User: The target is a HicA family toxin-antitoxin system protein from Streptococcaceae.

Target sequence: MGKEKELQKIKDNPKSVTPERLESLCKKYGFMWKQGTNHSITSHALLEESYPIPRHKPIKPVYVKKVIKMIEKVIELEEGLSDER

Starting binder: SKKLTEAELVDLIYDLTEFMAGYIDQFPEIDEIIDGDDDDDDDDDDDDGAAVLAAIAKYGPENADDIRAYRKIKKKQKKAWKQLKKVLAAKG

Expert: Every structure and binding outcome here is computed, not measured.

User: What does D to H at position 25 of the binder do?

Expert: D25, in helix 1, hydrogen-bonds to the target's H39 and Y63. With histidine, predicted binding is far weaker, and the model finds no reliable pose. Histidine may fit poorly between those partners. The starting design remains the incumbent.

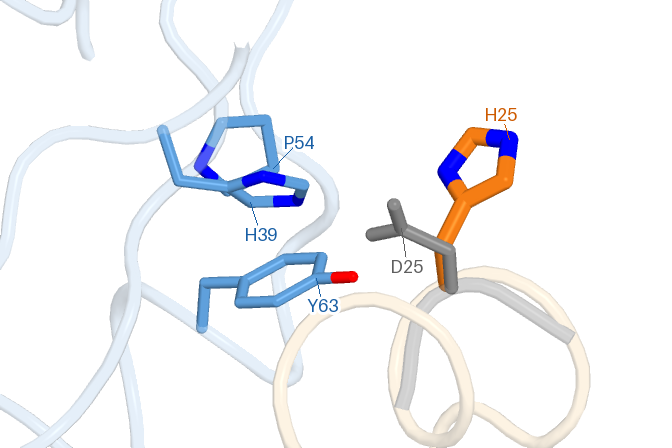
D to H at position 25, overlaid on the earlier pose near H39, P54 and Y63, with the old side chain gray, the new one orange and target residues blue. Dashes in these pictures mark polar contacts in a single prediction; the text goes by what most predictions agree on, which may be fewer bonds.

User: And E to V at position 29?

Expert: E29, in helix 2, only grazes the target's V62. Predicted binding is about the same, so the incumbent stays. Valine makes no lasting contact, suggesting a peripheral position.

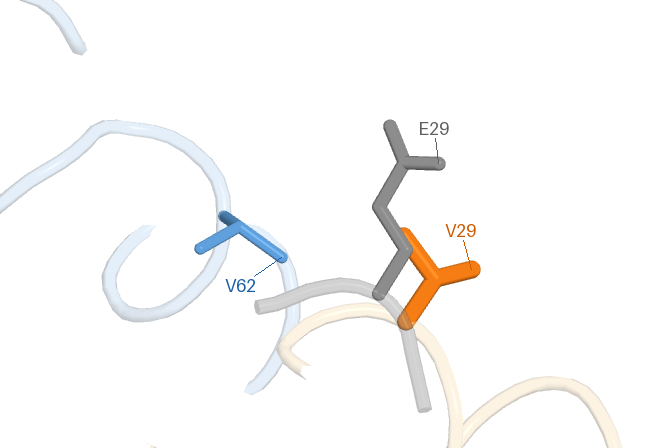
E to V at position 29, beside target V62.

User: What about A to L at position 21, D to S at 31 and K to L at 85?

Expert: A21 rests against the target's H39 and P52, D31 against its Y51 while pairing with K66, and K85 forms a salt bridge with its E48. This mutant is far less likely to bind, by the model, and has no dependable pose. Crowding at 21 or the lost charge pairs could be responsible.

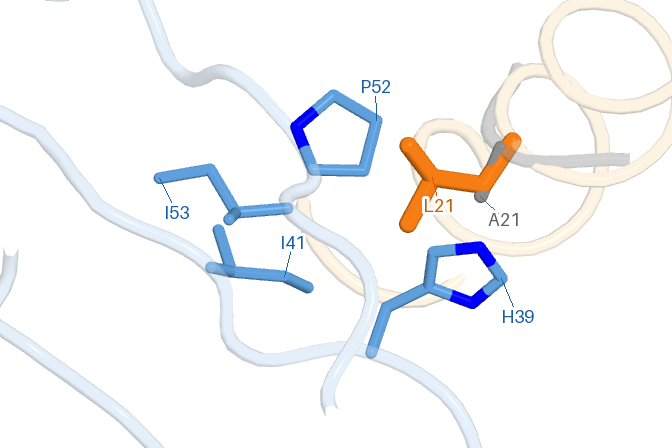
A to L at position 21, overlaid on the earlier pose near target H39, I41 and P52.

User: How does W to Y at position 81 fare?

Expert: W81, in helix 4, lies against the target's S43, E48 and E49 and hydrogen-bonds to S50. Predicted binding weakens. The binder sits differently, with tyrosine against target E49, Y51 and K66 and a backbone hydrogen bond to S50. Tryptophan's larger ring probably holds the original arrangement better.

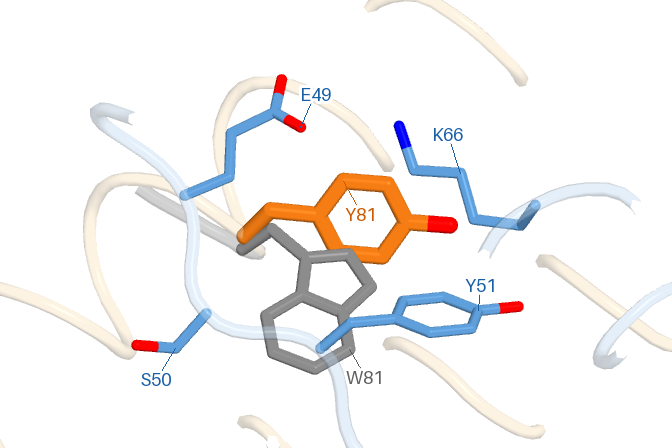
W to Y at position 81, with the old binder overlaid on the new pose near target E49, S50, Y51 and K66.

User: Take Y to D at position 14, A to E at 21 and P to D at 28.

Expert: Y14 leans on the target's K34 and I41, A21 on its H39 and P52, and P28 on its V62. The mutant's predicted binding is much weaker, with no trustworthy pose. Carboxylates beside nonpolar surfaces are plausibly costly, though no single substitution can be blamed.

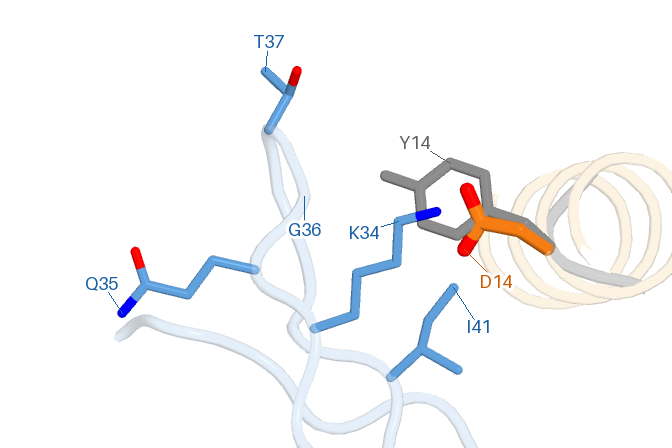
Y to D at position 14, overlaid on the earlier pose near target K34 and I41.

User: And I to V at position 13, E to I at 18 and P to A at 28?

Expert: I13 brushes the target's S50, while E18 meets its I41 and P28 its V62. By the model, this mutant is less likely to bind. Its pose is uncertain, so contacts offer no explanation.

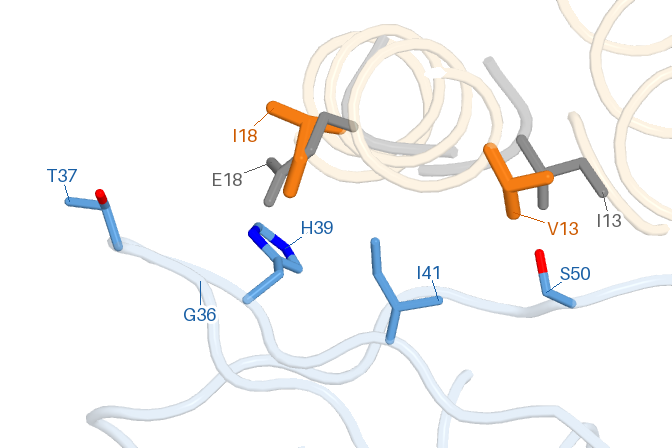
E to I at position 18 and I to V at 13, near target H39, I41 and S50.

User: What of E to H at position 18, A to Y at 21 and Q to D at 77?

Expert: E18 touches the target's I41, A21 its H39 and P52, and Q77 hydrogen-bonds to its S50 backbone. Predicted binding is far weaker, and no convincing pose emerges. Tyrosine may be too bulky, and aspartate cannot donate a hydrogen bond as glutamine can, but these effects are not separated.

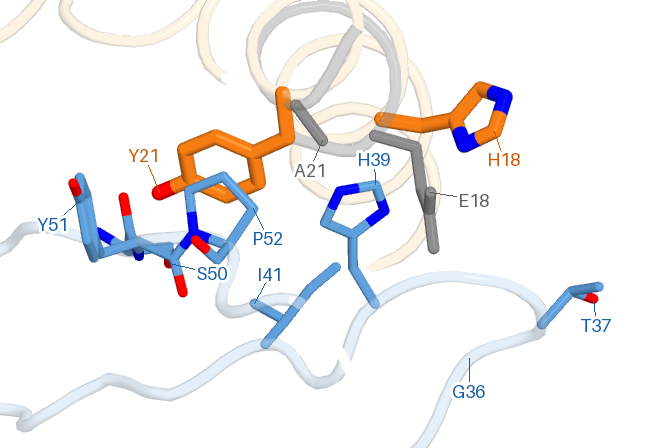
A to Y at position 21 and E to H at 18, overlaid on the earlier pose near target H39, I41 and P52.

User: What happens with D to F at position 25?

Expert: D25 has its hydrogen bonds to the target's H39 and Y63. Predicted binding hardly changes, and the incumbent stays. Phenylalanine nestles against target H39, P52, P54 and Y63, while binder E18 gains a hydrogen bond to H39. Nonpolar packing apparently compensates, in a way the more polar histidine may not.

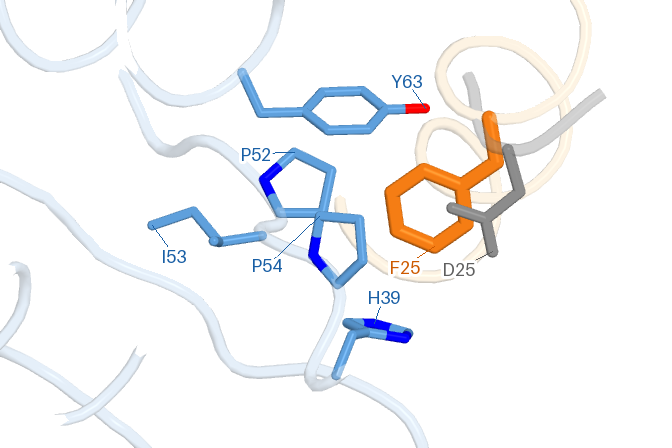
D to F at position 25, among target H39, P52, P54 and Y63.

User: And A to G at position 21?

Expert: Alanine's methyl group sits against the target's H39 and P52. Predicted binding is stronger, making this mutant the incumbent. The G21 backbone hydrogen-bonds to H39, and binder E18 reaches the target's T37 and N38. Removing the methyl probably lets helix 1 settle closer to that loop, outweighing glycine's usual cost to a helix.

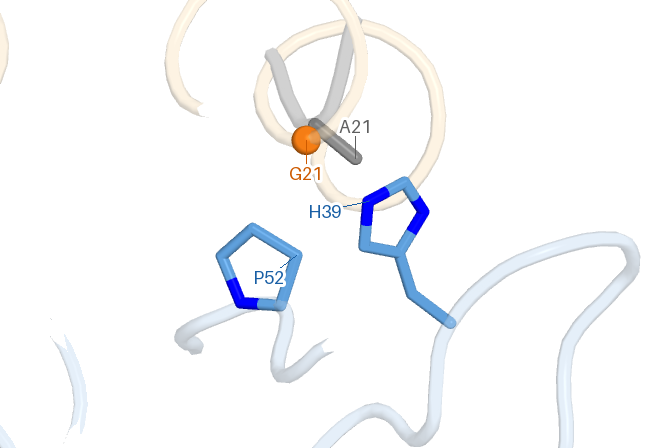
A to G at position 21, beside target H39 and P52.

User: What about E to R at position 18, D to Y at 25 and E to D at 32?

Expert: E18 now hydrogen-bonds to the target's backbone from T37 to H39, D25 bonds to its H39 and Y63, and E32 pairs with its K69. The model makes this mutant much less likely to bind, with no reliable pose. Arginine cannot accept hydrogen bonds as glutamate does, which may matter, although the other substitutions could contribute.

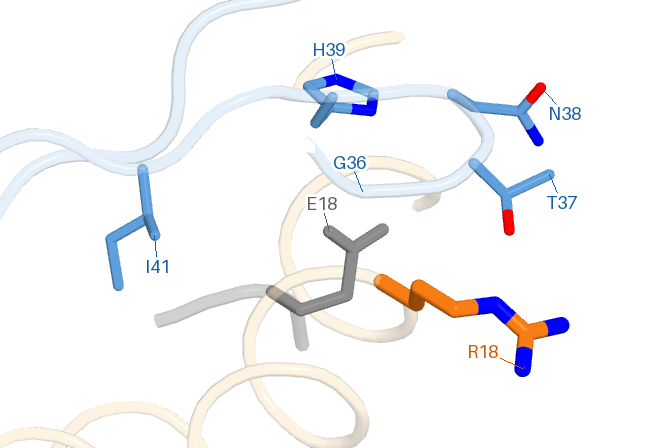
E to R at position 18, near target T37, N38 and H39.

User: Consider V to M at position 10, Y to Q at 14 and G to A at 22.

Expert: V10 has no stable contact, Y14 lies on the target's K34 and I41, and G22 skims its H39. Together the substitutions give stronger predicted binding, and this mutant becomes the incumbent. The contacts remain essentially the same and do not explain the gain. Alanine might steady the helix beside G21, but its effect is not isolated.

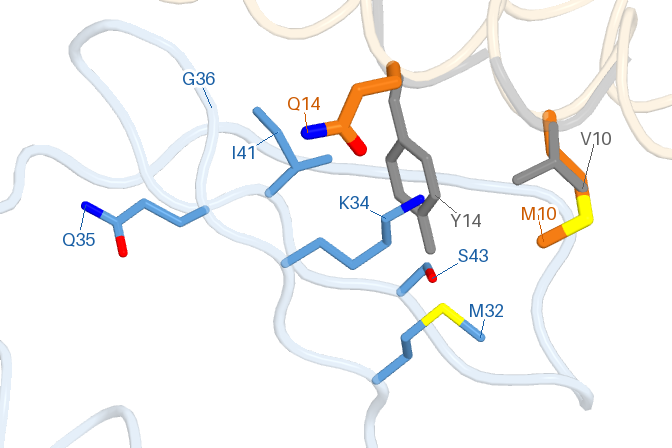
Y to Q at position 14 and V to M at 10, near target M32, K34 and I41.

User: How about E to P at position 18?

Expert: E18 holds the target's T37 to H39 loop through hydrogen bonds. With proline, the design is less likely to bind, by the model. P18 only grazes H39. Binder M10 and I13 gain contacts, but Q14 loses target I41, and T17 loses S50 and Y51. Proline removes the carboxylate and probably distorts helix 1.

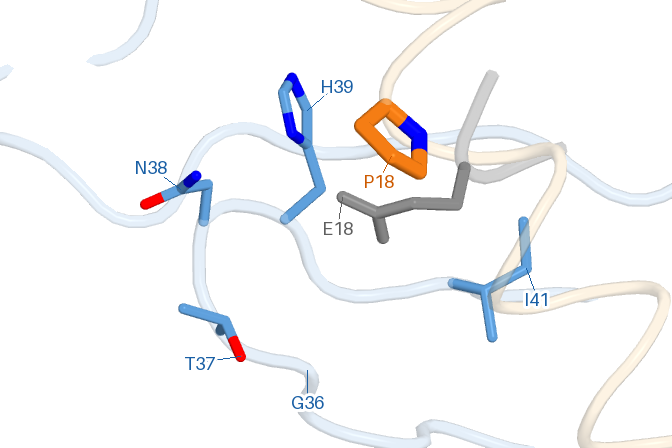
E to P at position 18, near target T37, N38 and H39.

User: And K to R at position 85?

Expert: K85 touches and pairs with the target's E48. Predicted binding holds level, so the incumbent stands. Arginine keeps the salt bridge, suggesting that either positive side chain serves.

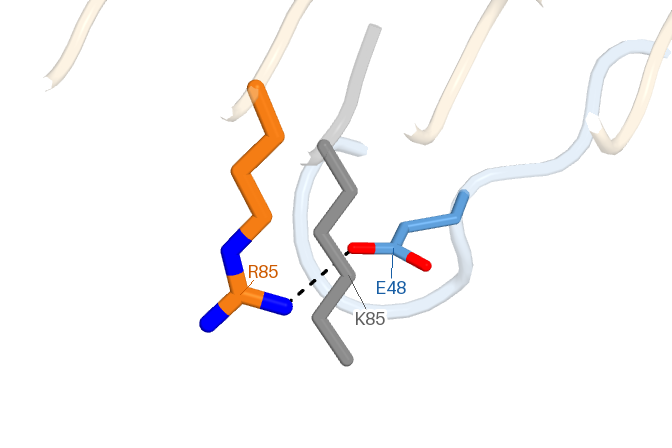
K to R at position 85, beside target E48.

User: What does D to E at position 42 do?

Expert: D42 sits in a binder loop without lasting target contact. There is little change in predicted binding, and the substitution is not kept. Glutamate carries the same charge and also stays off the interface.

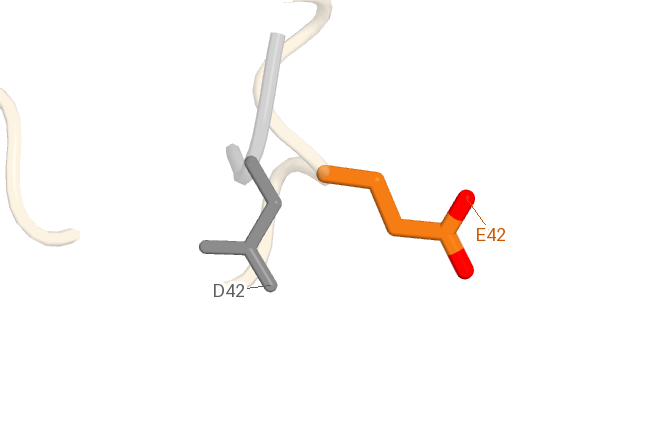
D to E at position 42, with the old binder overlaid on the new pose and no target residue close by.

User: And T to S at position 5?

Expert: T5, another loop residue, has no regular partner on the target. The mutant is about as likely to bind, by the model, and the incumbent stays. Serine likewise finds no partner.

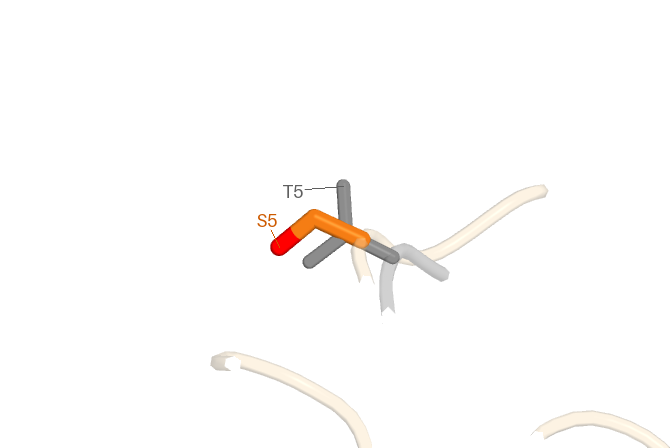
T to S at position 5, with no target residue close by.

User: What about K to R at position 78 and G to Q at 92?

Expert: Neither K78, in helix 4, nor the terminal G92 consistently touches the target. Predicted binding is stronger, and this mutant takes over as incumbent. The new side chains make no stable contact either. Elsewhere, binder K74 pairs with target E49, D31 meets Y51 and Q77 meets S50. Those contacts also appear in mutants with unchanged predictions, so the cause is unclear.

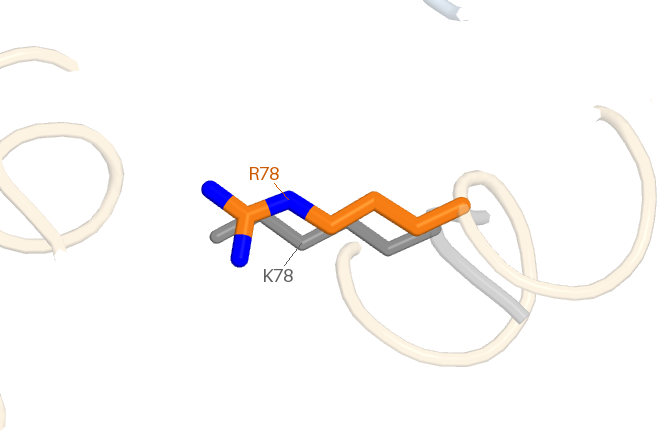
K to R at position 78, with no target residue close by.

User: And D to A at position 35?

Expert: D35, in helix 2, pairs with the target's K66 but lies near its negative E49. Predicted binding is much the same, so the incumbent remains. Alanine loses both interactions, and the attraction and repulsion may have roughly cancelled.

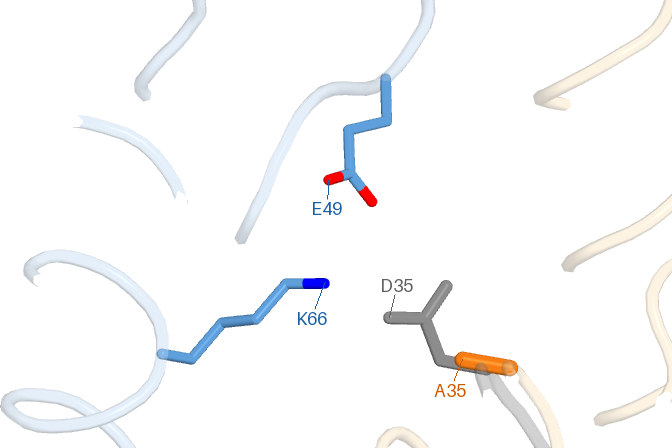
D to A at position 35, near target E49 and K66.

User: Which design is best overall?

Expert: The incumbent, carrying V to M at position 10, Y to Q at 14, A to G at 21, G to A at 22, K to R at 78 and G to Q at 92. Its predicted binding is far stronger than the starting design's, and the model is confident of its interface.

Final binder: SKKLTEAELMDLIQDLTEFMGAYIDQFPEIDEIIDGDDDDDDDDDDDDGAAVLAAIAKYGPENADDIRAYRKIKKKQRKAWKQLKKVLAAKQ

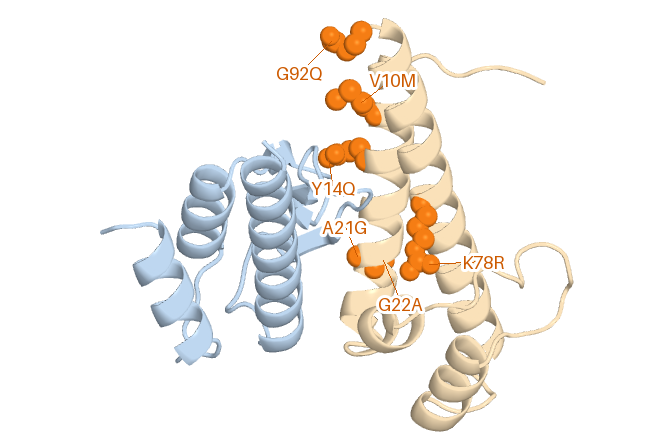
The final complex, with the target pale blue, the binder pale orange and side chains that differ from the start as orange spheres.

User: What does this target want from a binder?

Expert: The predictions favor a close-fitting helix 1, with glycine at 21 against the target's H39 and glutamate at 18 accepting hydrogen bonds from its T37 to H39 loop. Binder T17 and I24 cover the target's Y51 and P52, though neither is varied here. Position 25 takes aspartate for hydrogen bonding or, in the starting design, phenylalanine for packing. Position 14 accommodates glutamine beside target I41.

On helix 4, the predictions favor tryptophan at 81 near target S50 and lysine or arginine at 85 facing E48. Binder Q77 bonds to the target's S50 backbone, and K74 and D31 pair with its E49 and K66 respectively, though their individual worth is untested.

They disfavor proline at 18, histidine at 25 and tyrosine at 81. Larger residues at 21 also look unfavorable, although they appear only alongside other substitutions.